Side-chain changes in a minibinder against a Chryseobacterium DUF2147 protein

The target is a DUF2147 domain-containing protein from Chryseobacterium.

Target sequence: MIGTWKGKYKYNMNQNSEFNNKEVEFILEIKEFDGEKFIGTVQDIDENYGTKGLGTIEGKLSGNHIEFVKQMPIKTMLLKNNRKKIEDEKKKHNPILYSGVLNSSNSCLGNWKIKGGISFIQKLLYISFGTKGTWEMIKT

Starting binder: SEEMKAKIKELVRRLKEKPDDKKKIFEEFDVDDIDEDEPKDITAADAVKKLEDFLNGKGSNNFEILL

Co-folded model of the target and the binder:
């Protein structure tokens, strides 16, 4: 598990969304692995459709099943019918839940999701029902 | 969704019970309060009103997509 992984994730959204089916490349570094649990870092390469900053990952491997939580440092969202990208550097991003399978010794793929939530933005109530997509990565 | 409505109902109950604890309660429920153009956070009373309006089918249908 320890080492550098290069991957991409894809948004599964309403087909009217600019972000639907957009892919974002990322570099993931697993720094510690004890045979079950791992920790490391992650960074998105394309900040137009991805999120800014150096994030952390923490997860586990159970057989071929892999799960990890991706924590990016800047809360990022779309408003106004998916037209306005908002980045709030004062708030950490919502946890992003990755799950999938170790397809080979050097390859993983699966799904990710962000749990829905509640925001007040300029005192207006906003509701999110969640965001999801797919991912894959290959050890370099 | 029913899970979101249940979460909002509990949030409203907590804010009514201890309005001075708004920031703590928002943190516990992962509620964000973002105000680019104004210096003050939403009050507990105003938050309760907007959440109750949502639960009662009133108010705007503002939605966000987390990236």
């Amino acid at each position: 598990m320890i080492g550098t992984w290069k991957g991409k994730y894809k948004y599964n959204m309403n087909q009217n969304s600019e972000f639907n089916n957009k892919e974002v490349e990322f570099i993931l570094e697993i720094k510690e692995f004890d045979g079950e649990k791992f920790i490391g870092t992650v960074q998105d390469i394309d900040e137009n459709y991805g999120t800014k900053g150096l994030g952390t990952i923490e997860g586990k491997l159970s057989g071929n099943h892999i799960e990890f939580v991706k924590q990016m440092p800047i809360k990022t969202m779309l408003l106004k019918n998916n037209r306005k990208k908002i980045e709030d550097e004062k708030k950490k991003h919502n946890p992003i839940l990755y799950s999938g399978v170790l397809n080979s010794s050097n390859s993983c793929l699966g799904n990710w999701k962000i749990k829905g939530g509640i925001s007040f933005i300029q005192k207006l109530l906003y509701i999110s029902f969640g965001t999801k997509g797919t991912w894959e990565m290959i050890k370099t | 969704s029913e899970e979101m409505k249940a979460k909002i109902k509990e949030l409203v109950r907590r804010l009514k019970e201890k309005p001075d604890d708004k920031k703590k309660i928002f943190e516990e429920f992962d509620v964000d309060d973002i105000d680019e153009d104004e210096p003050k956070d939403i009050t507990a009373a105003d938050a309760v009103k907007k959440l109750e309006d949502f639960l009662n089918g009133k108010g705007s249908n503002n939605f966000e997509i987390l990236l």

All structures here are predicted, and every effect comes from comparing computed interfaces rather than from measurement.

The first variant combines I8R and E38I. In the binder's first helix, I8 rests against target I118, while loop residue E38 has no steady partner. With both changes present, predicted binding appears greatly diminished. The binder has no reliable placement, possibly because a charge now sits in a hydrophobic contact.

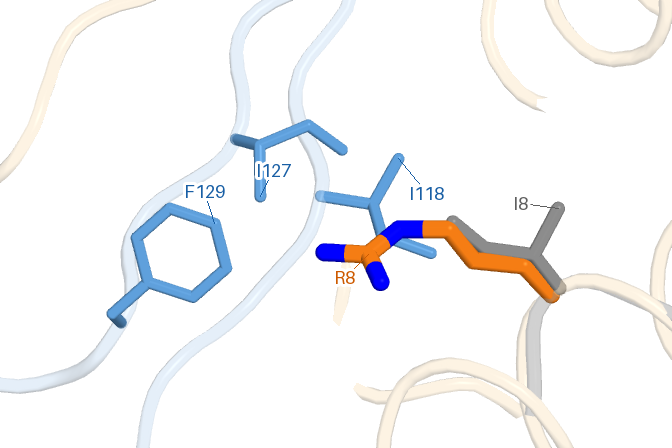
I8R overlaid on the earlier pose near target I118, I127 and F129, with the old side chain gray, the new one orange and target residues blue. In every panel, a dashed line is a polar contact in that particular model; only those that persist from model to model count as bonds in the text.

Next come S1I and L67W, at the binder's two ends. S1 grazes target F129, and L67 lies among target Y11, F19, T76, M77, L78 and K85. This variant is predicted to engage the target about as strongly as the start. I1 settles against F129, while W67 trades F19 and K85 for target Y49, G50 and T51 and loses a backbone hydrogen bond to T76. Gains and losses may cancel, and neither change is kept.

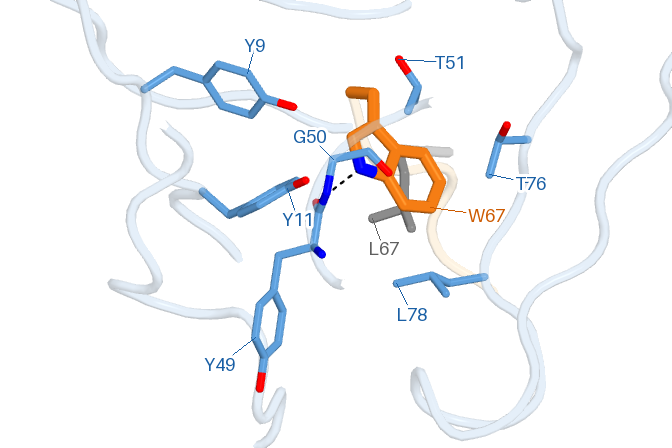
L67W among target Y11, Y49, T51 and T76.

D37S and E64T alter a loop residue with no steady contact and a strand residue that hydrogen-bonds to target S119 and touches Y126 and S128. Computed against the start, the outcome is essentially flat for binding, so neither is retained. T64 hydrogen-bonds to S128 instead and adds backbone pairing with target F129, plausibly an even exchange.

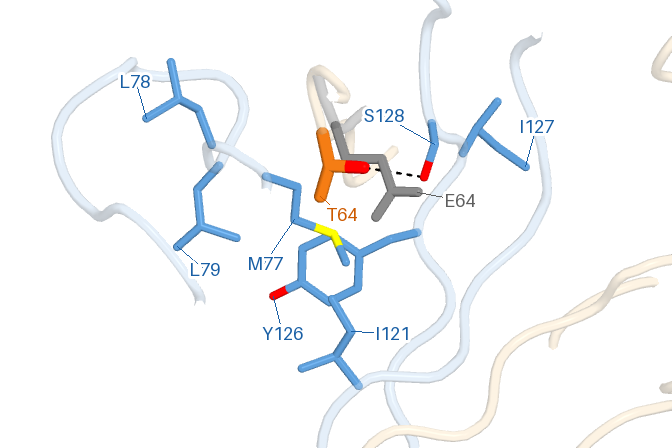
E64T beside target M77, Y126 and S128.

L51S replaces a third-helix leucine that contacts target F120 and L125. With serine there, modelled binding appears diminished. No dependable pose emerges, but serine is probably too small and polar to cover those hydrophobic side chains.

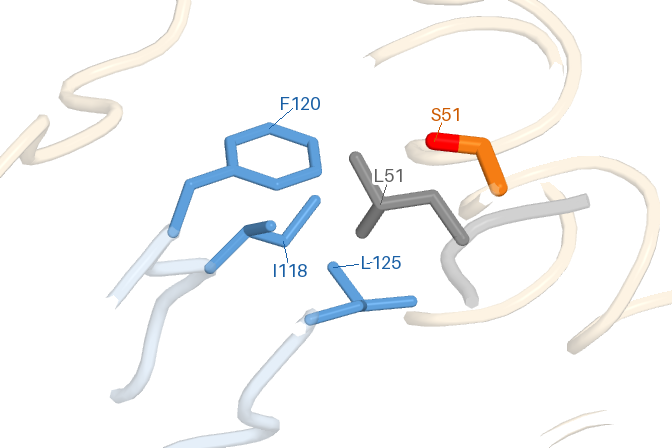
L51S near target F120 and L125.

Now I8R is tried alone, again replacing the contact with target I118. The variant is predicted to engage the target far less strongly than the start, and its placement is uncertain. Arginine is therefore enough to do the damage without E38I, which suggests this spot needs a nonpolar side chain.

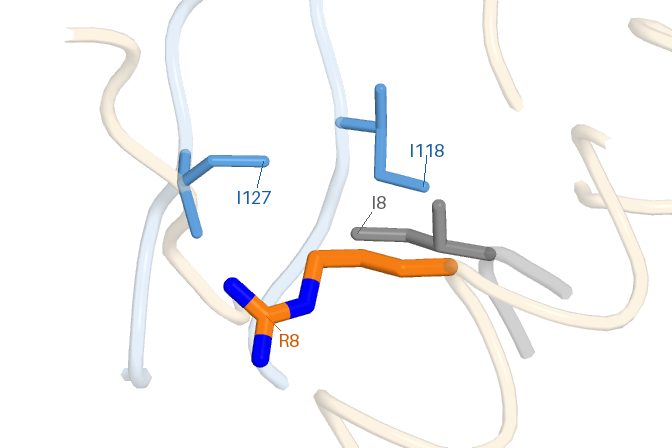
I8R superimposed on the earlier pose beside target I118 and I127.

I8R is then paired with D35P, at a loop residue that only brushes target Q122 and K123. Compared with the start, the computed outcome is strongly negative for binding. Again the complex has no clear arrangement. Proline does not rescue the arginine, and its own effect cannot be separated.

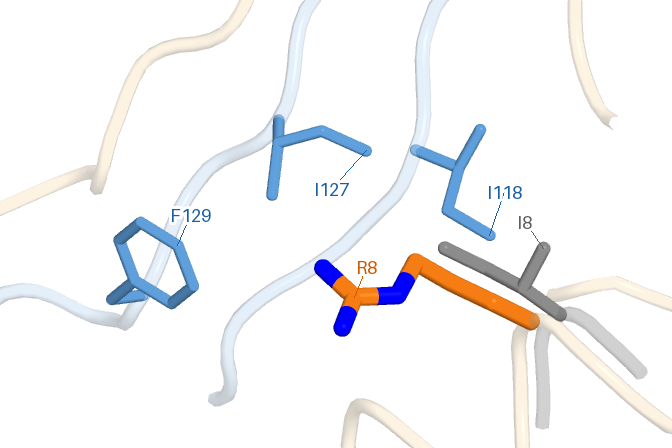
I8R from the paired variant, set on the earlier pose near target I118, I127 and F129.

V31W enlarges a loop residue nestled against target I118 and F120. In its presence, predicted binding appears reduced. There is no trustworthy pose to inspect, but tryptophan may simply be too bulky for a space that suits valine.

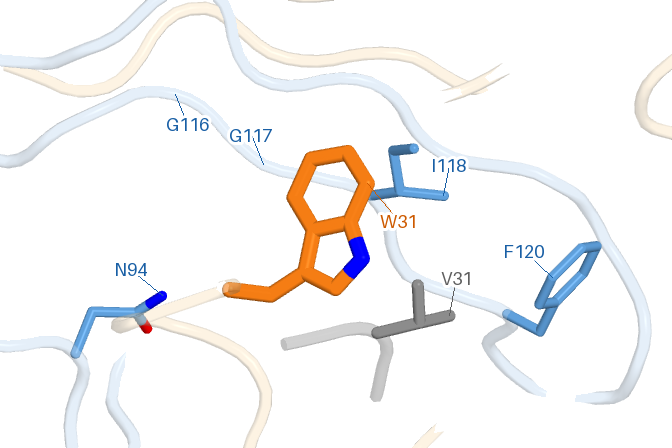
V31W overlaid on the earlier pose near target G117, I118 and F120.

F26V comes with D32M. F26, in the second helix, touches target F120. Loop residue D32 forms a salt bridge with target K75 and backbone hydrogen bonds with I118 and F120. This variant is expected to engage the target less strongly than the start. Its position is unresolved, and the lost aromatic ring, the lost charge or both could be responsible.

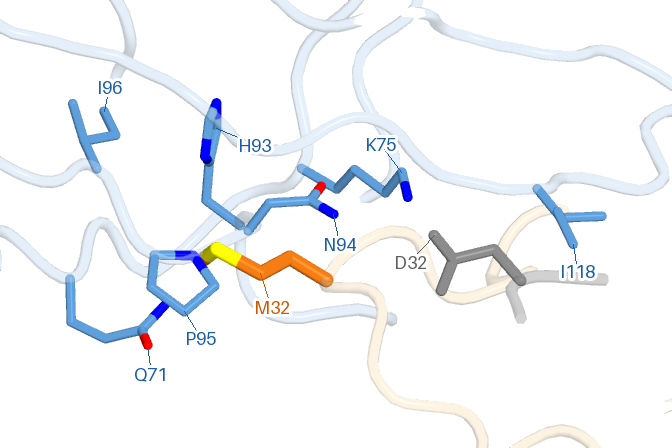
D32M placed on the earlier pose near target K75, H93 and I118.

L66Y changes a strand residue lying against target N94, I114 and S128. Computed against the start, the outcome is positive for binding, making this the best design so far. Tyrosine keeps those partners and the backbone hydrogen bond to target T131, and also reaches M77, G116 and G117. Its ring probably covers surface that leucine leaves open. L66Y carries forward.

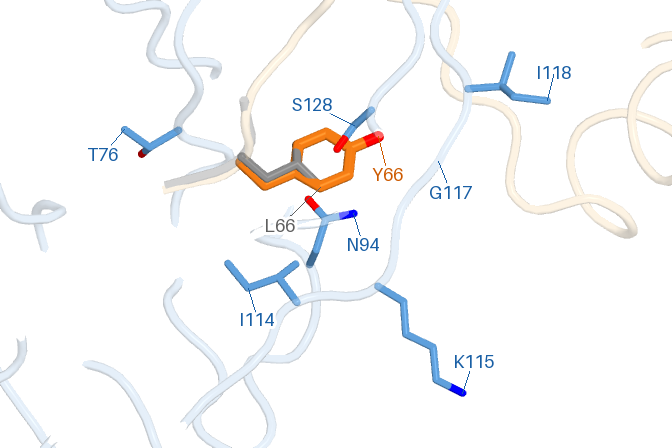
L66Y among target N94, I114, G117 and S128.

On that background, D37Q alters a loop residue that just skims target Q122. With glutamine present, predicted binding appears diminished. Q37 has no steady partner, and so small a difference in contacts does not explain the result.

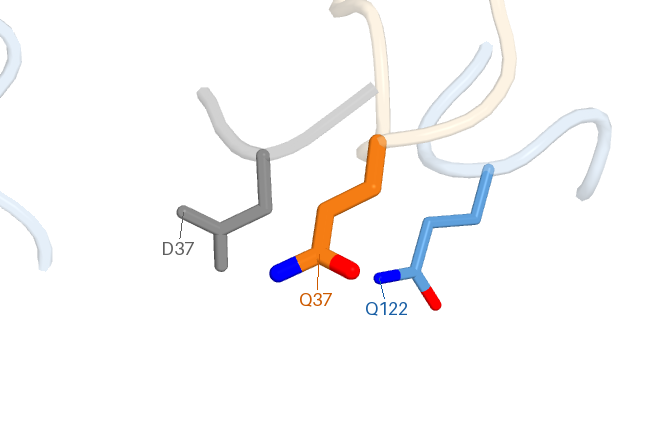
D37Q near target Q122.

I42V and F63R follow. Loop residue I42 touches target F120 and K123, and strand residue F63 lies on target I127 and F129. The variant is predicted to engage the target about as strongly as the best design so far. V42 retains only F120 and R63 only F129, but binder K50 gains a hydrogen bond to the K123 backbone, which may compensate. Neither change is kept.

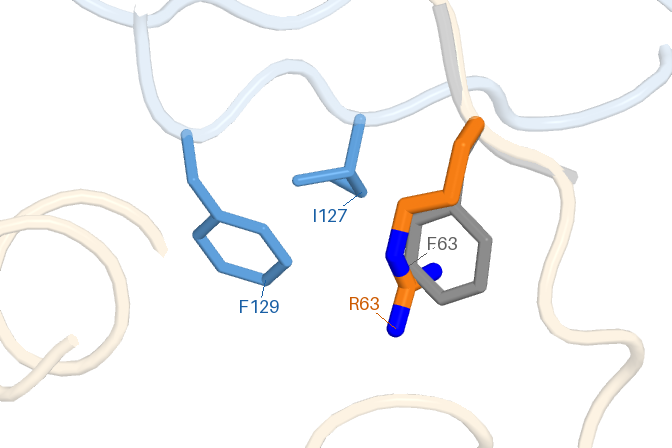
F63R beside target I127 and F129.

I65V shortens a strand residue that touches target M13 and pairs with the backbone of target L78. Against the best design so far, the computed outcome is about flat for binding. Valine preserves both interactions, so the extra carbon seems dispensable, though isoleucine stays.

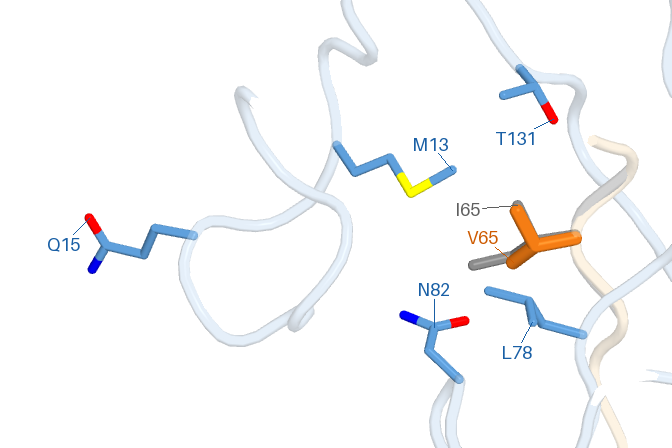
I65V near target M13 and L78.

I65P puts proline at the same contact with target M13 and L78. With this change, modelled binding appears weakened. Proline keeps the backbone bond and adds packing against target L78, N82 and F129, while binder E64 shifts from target S128 toward L79. The rigid ring may distort the strand enough to outweigh the added contacts.

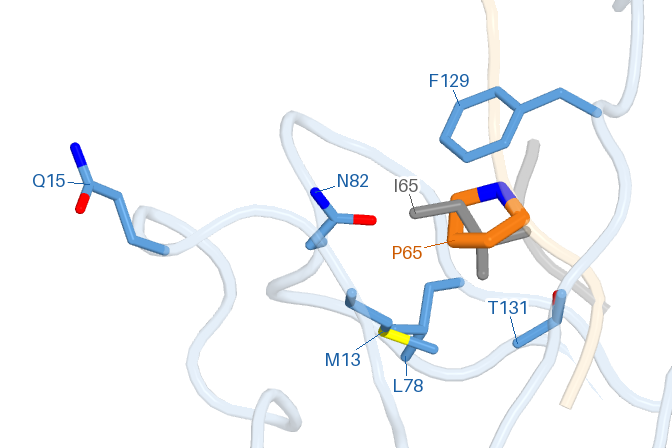
I65P among target M13, L78, N82 and F129.

I34F alters a loop residue that touches target I121 and makes backbone hydrogen bonds with F120 and Q122. This variant is predicted to engage the target more strongly than the best design so far, and it carries forward. F34 gives up the Q122 bond but extends to target K75, M77, D88, K91 and S119, while binder D35 now bonds to the Q122 backbone. The larger ring likely fills a patch that isoleucine cannot reach.

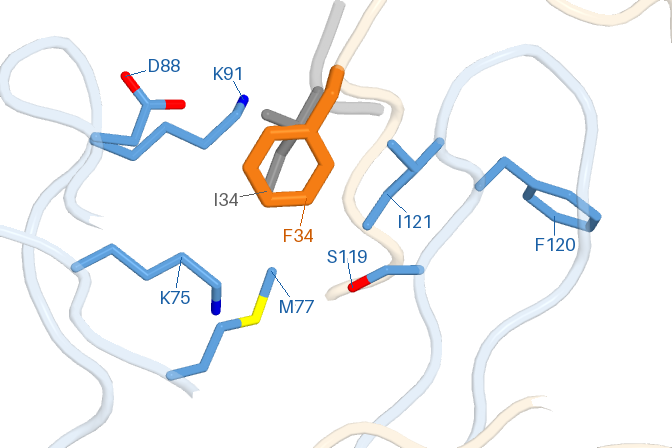
I34F among target K75, M77, D88 and I121.

D30F and F63L are tried together. Loop residue D30 makes only glancing contact with target I118, while F63 lies against target I127 and F129. Computed against the best design so far, the outcome is strongly negative for binding. F30 still hardly reaches I118, L63 touches target Y126 in place of its former partners, and binder N62 loses its hydrogen bond to target L125. A disturbed strand is one plausible cause, but neither change is tested alone.

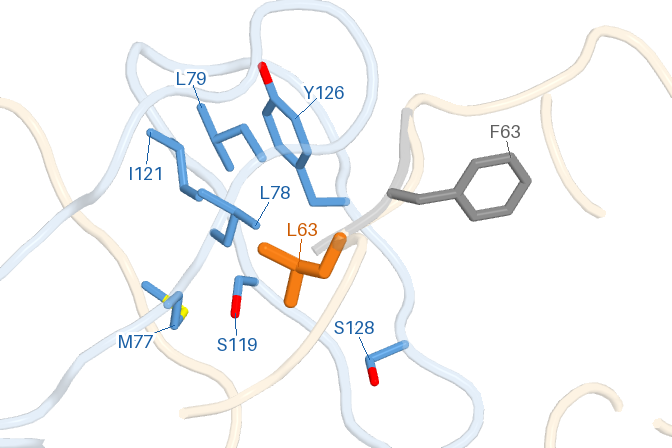
F63L near target M77, L79 and Y126.

D46E comes with E64A. D46, in the third helix, has no steady contact. E64 touches target M77, Y126 and S128 and hydrogen-bonds to S119. With both changes present, predicted binding appears enhanced, and both are kept. The longer E46 forms a salt bridge with target K123. A64 loses the S119 bond but retains Y126 and its backbone bonds to target I127 and S128. The gain could come from the new charge pair, a less crowded strand or both.

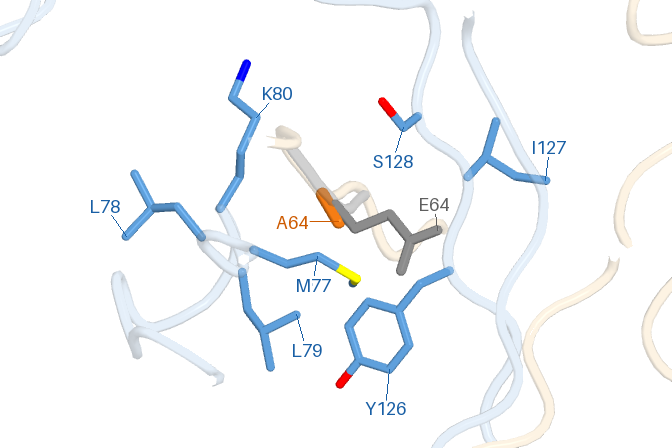
E64A beside target Y126, I127 and S128.

A64V enlarges that alanine, which rests on target Y126. The variant is predicted to engage the target far less strongly than the best design so far. Valine adds contacts with target M77 and L79 but loses the hydrogen bond to S128, and binder E36 loses a salt bridge with target K91. Its bulk may push the strand out of position. Similarly shaped threonine is tolerated in an earlier background, perhaps because its hydroxyl bonds to S128, so branching alone is not a sufficient explanation.

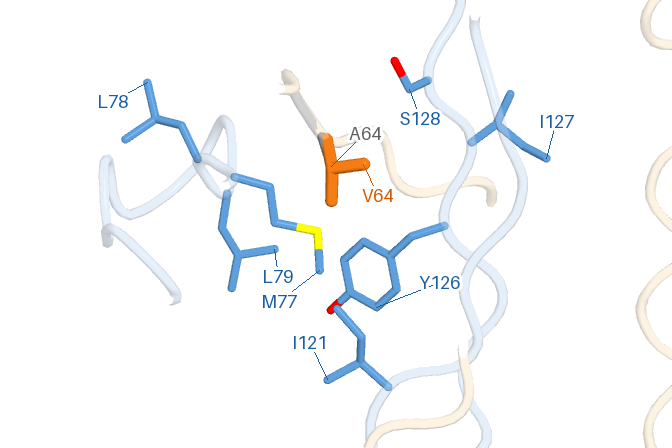
A64V among target M77, L79, Y126 and S128.

The best design overall carries I34F, D46E, E64A and L66Y. It is predicted to bind far better than the start, with a confidently modelled interface.

Final binder: SEEMKAKIKELVRRLKEKPDDKKKIFEEFDVDDFDEDEPKDITAAEAVKKLEDFLNGKGSNNFAIYL

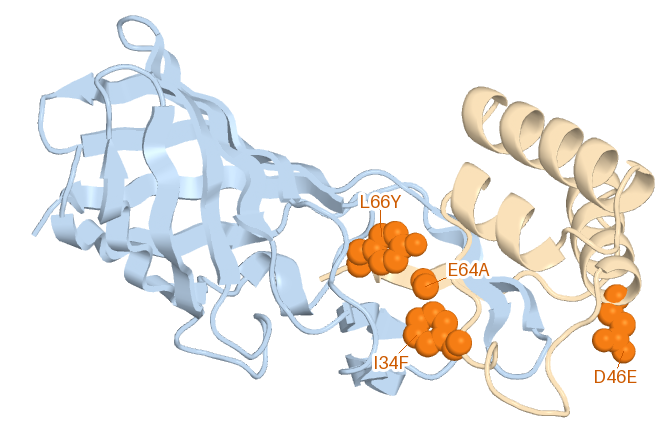
The final complex, with the target pale blue, the binder pale orange and side chains that differ from the start as orange spheres.

The predictions favor a binder that surrounds target I118, F120, L125 and I127 with hydrophobic side chains, here I8, F26, V31, L51 and F54. Backbone hydrogen bonds from binder positions 32 and 34 and from the terminal strand accompany that packing. Aromatic rings are favored at 34 and 66, where they reach additional surface. Acidic residues at 32 and 46 pair with target K75 and K123, although neither contribution is isolated, and alanine suits position 64 in the final setting.

The same predictions argue against arginine at binder position 8, tryptophan at 31, glutamine at 37, serine at 51, valine at 64 and proline at 65, and against the pairs F26V with D32M and D30F with F63L. Along the strand, extra contacts seem to help only when the side chain fits without disturbing the backbone's arrangement against the target.